# Shaping a nanobody against a head-tail joining protein

How can a binder cover greasy side chains while satisfying the charged groups beside them? This site on the head-tail joining protein lies mostly on strands, where isoleucines and aromatic rings sit among glutamates, lysine and arginine. All structures and outcomes here are computed, not measured.

Target sequence: MLTPPMLSTHFVKNEVIRRPRKRLVRGRPVQDPPEIYIVEGSFQPVLKSTDTMQLPEGERTKKALKVYTRNHTTLREANEAEDGWDADQFWWKGELYEVVKTASYDMRVLDHVKAMCVRVEGT

Starting nanobody: EVQLVESGGGLVQPGGSLTLSCAASGFTLSIYLIAWYRQAPGKKRELVAFIRDDGIARYMDSVKGRFTISRDNAKNSVYLQMNSLRAEDTAVYYCAAYREGPGLWSWGQGTLVTVSS

Co-folded model of the target and the binder:
Amino acid sequence: MLTPPMLSTHFVKNEVIRRPRKRLVRGRPVQDPPEIYIVEGSFQPVLKSTDTMQLPEGERTKKALKVYTRNHTTLREANEAEDGWDADQFWWKGELYEVVKTASYDMRVLDHVKAMCVRVEGT
Amino acid sequence: EVQLVESGGGLVQPGGSLTLSCAASGFTLSIYLIAWYRQAPGKKRELVAFIRDDGIARYMDSVKGRFTISRDNAKNSVYLQMNSLRAEDTAVYYCAAYREGPGLWSWGQGTLVTVSS
């Protein structure tokens, strides 16, 4: 895909709850408070089956968003290492979403990160 | 010099109400997202609520419906109205300022809220 199908008129600022890398203090994991990271992104519902297939198999039945970010802002998926981090979360239209997969695009226009995000169940 | 100063903490009975203030000096608060965090003794600091520069507020589930965050840009301040207070709301409350891109810009020193009979 040379140019993602996003429209520039739909980039908006949104607040991301970023859970920082865990620290080991005296052998025990310590979770620092979540931070706010403000992204500029295009938040698009995943409605077509071809887009749904881009989600991991276990996530394909969930309400989902495809998100493109710009202006050097990005979404961050979980790192499952012992000293890793939980995925970014954000609200969209009153519902909480969590990042499940990210990919960078090589684009002439600007740095972009495409993220596939799913609604957190129970929200 | 850039400062956030929390105030309004105190002792309150369960079911009571309290209003916290976060006042900025040395910078204009109106272009920042302001977040409230709290830390109870022996617990990790946790996010409570935040308000965008355009006035849209978000609340963590533990306080939704009980707390209201608001901003008054003319007074360069943000407020946290806490209602229906419970013992588990006992904590030092901190405000933090965020702007696009880099992360945290500033922390306050905190104000203590004690909810006790």

Numbering runs sequentially along each chain and follows no antibody scheme. All changes are in the binder. Each mutant is made from and compared with the working design, the best so far, which is initially the starting nanobody.

## Around the target's I36

Is binding enhanced by G103A, at a CDR3 glycine that only grazes the target's I36? No, predicted binding is essentially unaltered, and glycine stays. The mutant's placement is uncertain, so the added methyl group's role is unknown.

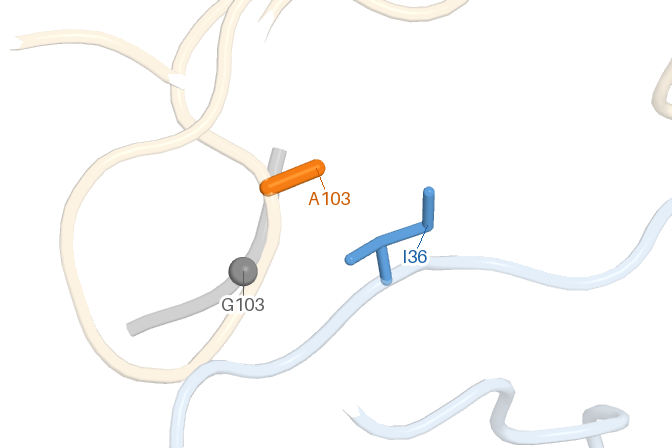
G103A near the target's I36, with the old side chain gray, the new one orange and target residues blue. The close-ups each come from a single predicted structure, whose polar contacts are dashed; the text goes by what most predictions agree on, which may be fewer bonds.

Does the binder attach better after L33M, where the CDR1 leucine rests against the target's E15 and I36? No, it is predicted to attach about as before, so leucine remains. No reliable pose emerges, but flexible, nonpolar methionine is a plausible stand-in for leucine.

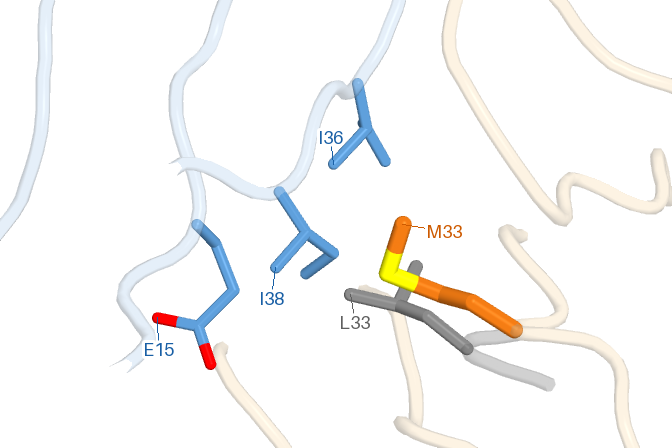
L33M with the target's E15, I36 and I38.

Should Y98E, at a CDR3 tyrosine lying against the target's E35 and I36, be avoided? Yes, predicted binding drops. The new contacts are unresolved, though glutamate probably covers I36 poorly and may be repelled by E35.

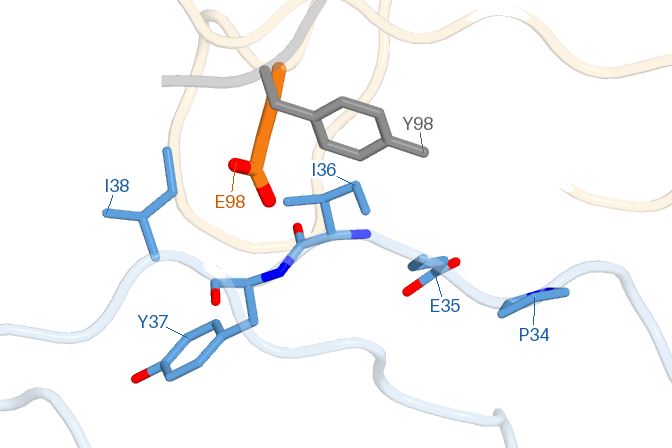
Y98E laid onto the earlier pose, with the target's P34 through I38.

Would switching to L33Y, F50N, G101F and G103M improve the working design? L33 and CDR2's F50 both meet the target's E15 and I36, and F50 also meets I17. In CDR3, G101 skims the target's Y37 and I38, and G103 its I36. No, this is a predicted setback. Without a dependable pose, added bulk and the loss of the F50 ring are both only suspects.

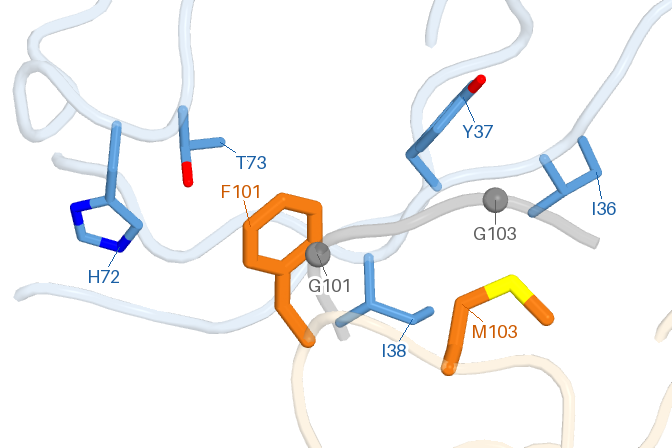
G101F and G103M with the target's I36, Y37, I38, H72 and T73.

Is binding enhanced by L33F alone, replacing the leucine against the target's E15 and I36? No, predicted binding is diminished. The ring cannot be placed with confidence, but since methionine is tolerated, this spot may suit an aliphatic chain better than a broad, rigid ring.

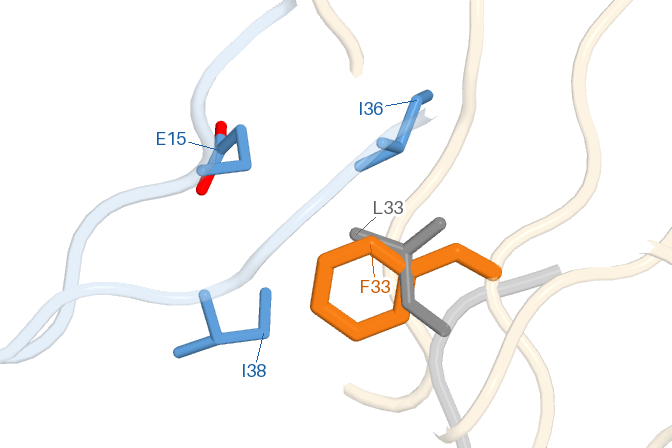
L33F with the target's E15, I36 and I38.

## The target's K13, E15 and W91

Does the binder attach better after R58Q, Y98N, E100D and G103A? CDR2's R58 leans on the target's W91, and Y98 on its E35 and I36. CDR3's E100 meets the target's I38 and forms a salt bridge with its K13, while G103 grazes its I36. No, it is predicted to attach less well. The geometry is unclear, though shortening several contacting side chains could put their partners out of reach.

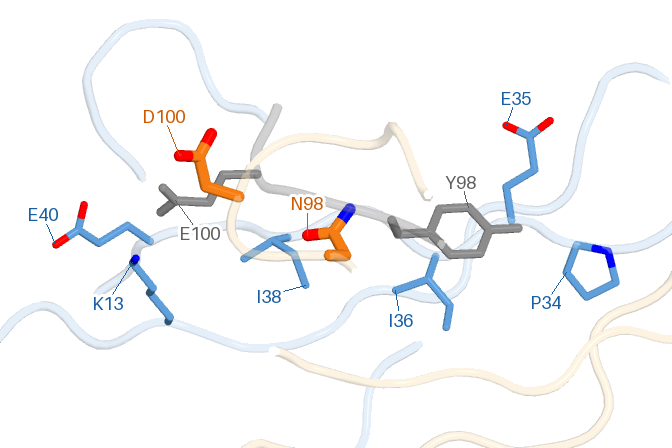
Y98N and E100D with target residues including K13, E35, I36 and I38.

Should R52N, at a CDR2 arginine that lies against the target's E15 and forms a salt bridge with it, be avoided? No, it greatly boosts predicted binding, and this mutant becomes the working design. N52 stays against E15 and hydrogen-bonds to it, while framework residues L47 and M60 gain contact with the target's P34 and I17, respectively. A compact amide may satisfy the carboxylate while letting the surfaces settle closer than a long arginine allows.

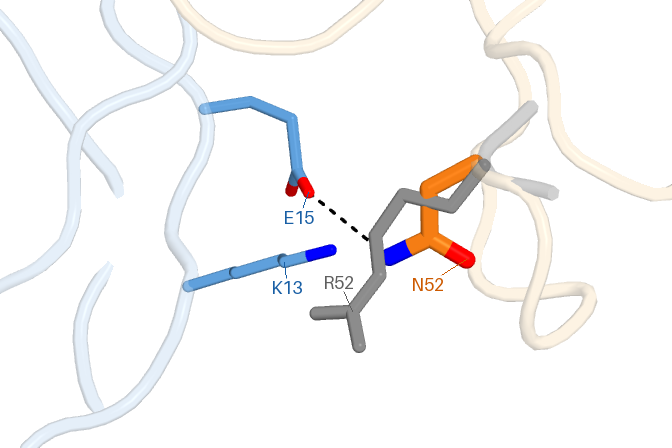
R52N with the target's K13 and E15.

Would adopting R58I, Y59F, R99E and G101A be an improvement? R58 rests on the target's W91, which Y59 brushes. R99 grazes the target's I38, and G101 its I36 through I38. No, this is a large predicted setback. No trustworthy pose is available to explain it, although R99E adds negative charge near an already acidic site.

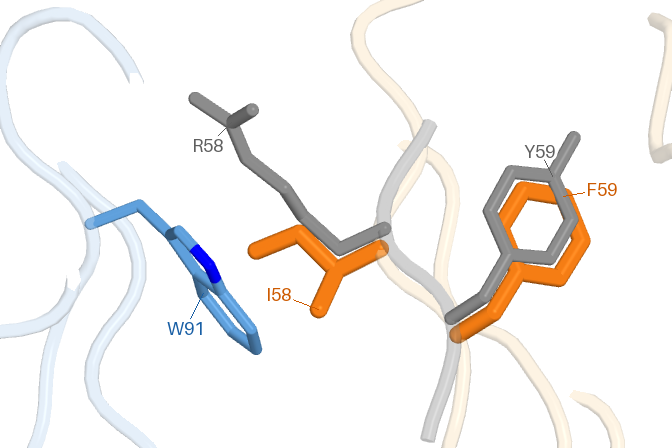
R58I and Y59F laid onto the earlier pose, beside the target's W91.

## Along the target strand from E35 to I38

Is binding enhanced by Y59R, Y98N, G101D and P102M? Y59 brushes the target's W91, Y98 covers its I36, G101 skims its I36 through I38, and P102 presses on its Y37. No, predicted binding is diminished. R59 still brushes W91 and N98 hydrogen-bonds to the I36 backbone, but D101 and M102 make no lasting contact. The target's I38 gains the binder's E100 and loses its L33. The hydrogen bond may not repay the lost nonpolar cover.

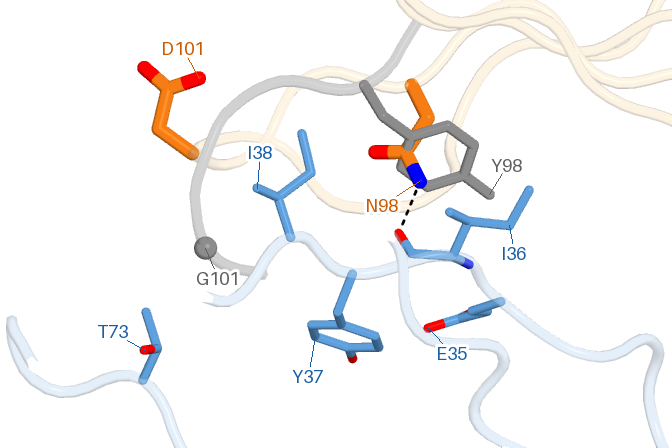
Y98N and G101D with the target's E35 through I38 and T73.

Does the binder attach better after D53N, R99S, P102G and W105S? R99 grazes the target's I38 and P102 presses on its Y37, while D53 in CDR2 and W105 in CDR3 have no regular partner. Yes, it is predicted to attach better, and all four changes carry forward. None of the new residues holds a steady contact. Framework K44 gains the target's Q31, and L33 loses its contact with the target's I38. Glycine may let CDR3 relax, but the contacts do not clearly explain the gain.

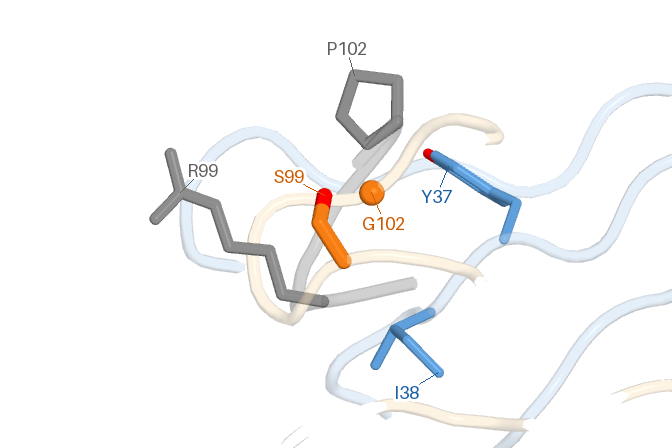
P102G and R99S with the target's Y37 and I38.

## The patch between the target's E15 and I36

Should the combination of L33F, F50L, N52S and R58Y be avoided? L33 and F50 cover the target's E15 and I36, N52 hydrogen-bonds to E15, and F50 and R58 meet its W91. Yes, predicted binding drops sharply. The pose is uncertain, but L33F is unfavorable alone, and serine may be too short to reach E15.

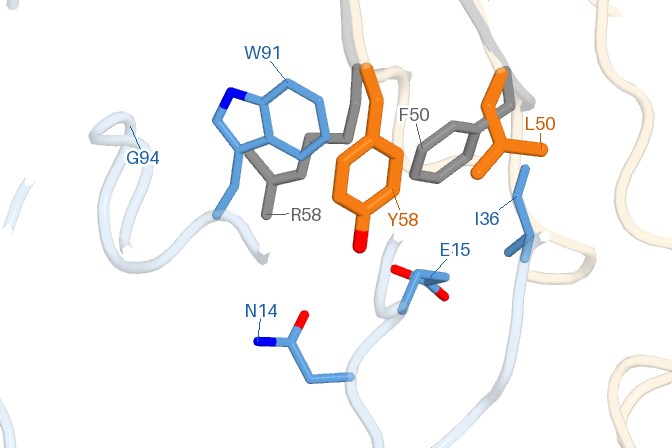
F50L and R58Y laid onto the earlier pose, with target residues including E15, I36 and W91.

Would switching to L33F, F50Y, Y59F and Y98L improve matters? L33, F50 and Y98 surround the target's I36, the first two also meeting its E15 and the last its E35. F50 also touches the target's W91, as Y59 does lightly. No, this is a major predicted setback. The mutant has no dependable placement, and reshaping three neighbors of I36 may spoil their fit even though they remain largely hydrophobic.

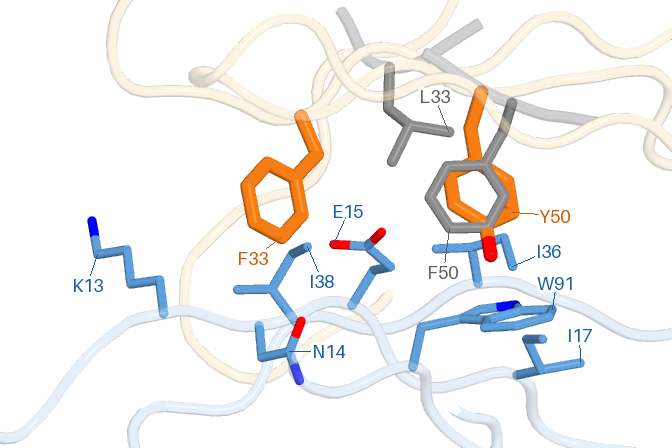
F50Y and L33F with target residues including E15, I17, I36 and W91.

Is binding enhanced by T28L, I56S, Y98Q and G103S, where only Y98 has steady partners, the target's E35 and I36? No, predicted binding is diminished. Q98 merely grazes those partners, S56 brushes the target's E15, and L28 and S103 remain unengaged. The binder's L47 gains I36 and its R58 forms a salt bridge with E15, but L33, K44 and M60 lose the target's E15, Q31 and I17, respectively. Losing the tyrosine ring is a plausible cause, though it is not isolated here.

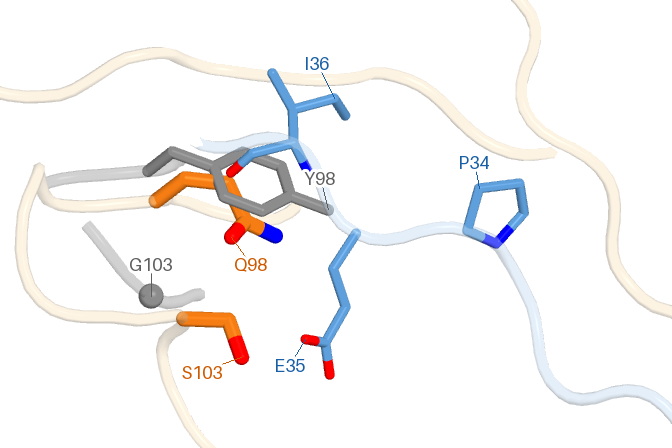
Y98Q and G103S with the target's P34, E35 and I36.

## The binder's loops and the strands they face

Does the binder attach better after T28I and L29S in CDR1 with E100Q and L104P in CDR3, all at positions now lacking steady target contact? Yes, it is predicted to attach better, and this becomes the working design. Of the new residues, only Q100 reaches the target, grazing I38. The pose shifts, however, and the binder's Y32 now rests on the target's K13, hydrogen-bonding to its backbone and to E15. The binder's Y37 releases the target's P33 and P34, and K44 leaves the target's Q31. The benefit is probably indirect, through repositioned loops, and no single change can claim it.

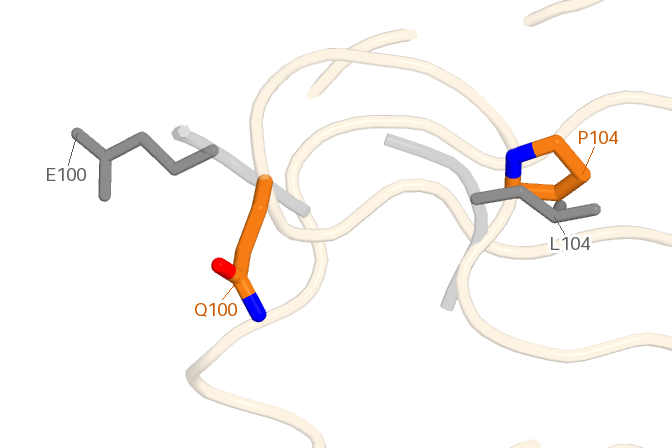
E100Q and L104P, with the old binder laid onto the new pose and no target residue close enough to draw.

Should the reversions S29L, N52R, Q100E and G102P be avoided? S29 has no steady partner, N52 hydrogen-bonds to the target's E15, Q100 grazes its I38, and G102 shares a backbone hydrogen bond with I38. Yes, predicted binding drops steeply. R52 regains its salt bridge, and P102 keeps the backbone bond while touching the target's Y37, I38 and T73. L29 and E100 are unengaged, and the binder's Y32 loses its hold on the target's K13 and E15. That loss and arginine's return likely outweigh the added contacts.

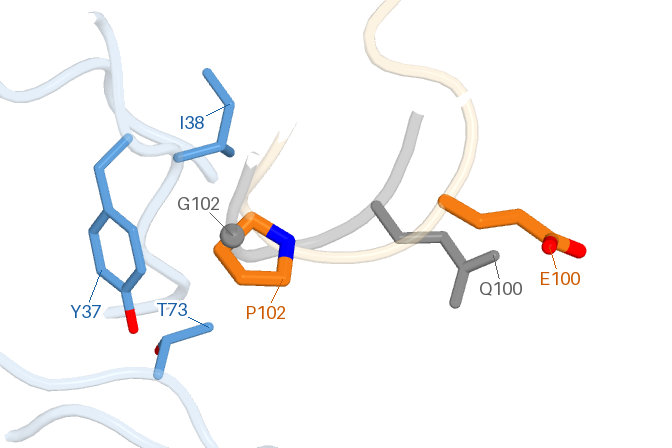
G102P and Q100E with the target's Y37, I38 and T73.

Would F50V, at the ring covering the target's E15, I17 and I36, improve the working design? No, it is a predicted setback. The binder takes a different pose, with V50 against the target's W91 instead. Valine seems too small to span the original patch.

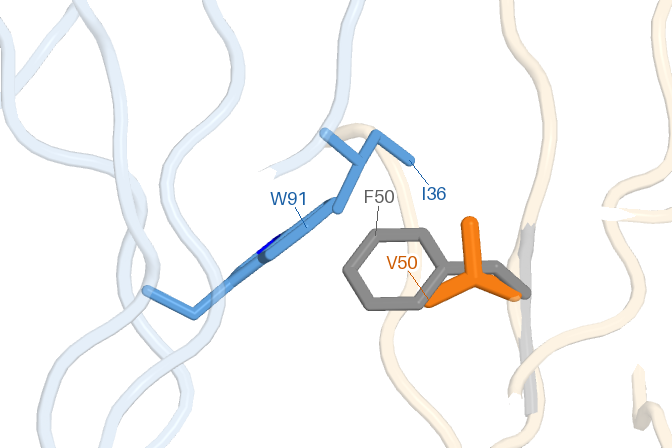
F50V with the target's I36 and W91, the old binder laid onto the new pose.

Is binding enhanced by Q100M, where glutamine grazes the target's I38? No, predicted binding is essentially unaltered, and glutamine stays. Methionine touches I38 just as lightly, which suggests that neither side chain contributes much directly.

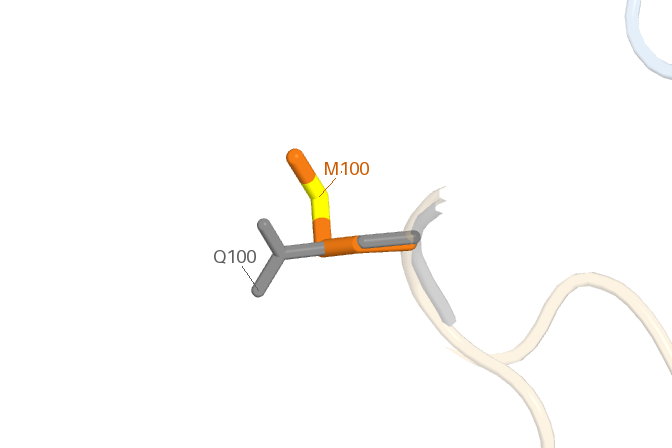
Q100M, with no target residue close enough to draw.

## The whole interface

Which design comes out best? It carries T28I, L29S, R52N, D53N, R99S, E100Q, P102G, L104P and W105S. It is predicted to bind far better than the start, with a confidently modelled interface.

Its sequence: EVQLVESGGGLVQPGGSLTLSCAASGFISSIYLIAWYRQAPGKKRELVAFINNDGIARYMDSVKGRFTISRDNAKNSVYLQMNSLRAEDTAVYYCAAYSQGGGPSSWGQGTLVTVSS

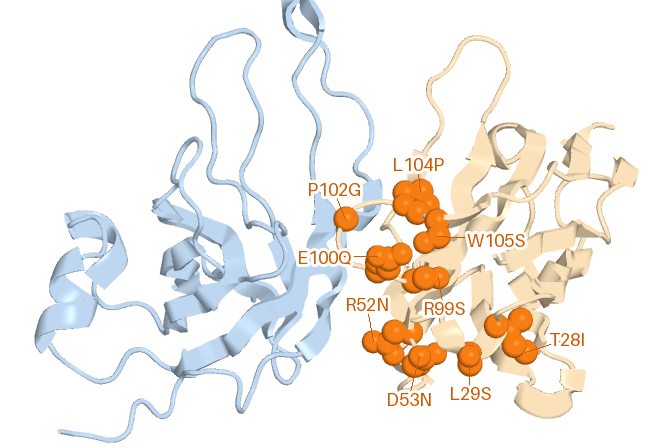
The final complex, with the target pale blue, the binder pale orange and side chains that differ from the start as orange spheres.

What does this target want from a binder? The predictions favor nonpolar cover for its I36 and the neighboring I17 and I38. The binder supplies this with aliphatic chains at 33 and 47, phenylalanine at 50 and tyrosine at 98, while R58 rests on the target's W91.

They also favor neutral hydrogen-bonding partners around that patch. The binder's N52 and Y32 engage the target's E15, and Y32 and the S99 backbone engage its K13. The binder's Y37 and Y98 bond to the backbone of the target's I36, and G102 to that of its I38.

The predictions argue against an aromatic ring at binder position 33, a small side chain at 50, giving up tyrosine at 98, and arginine at 52, even though it offers a salt bridge.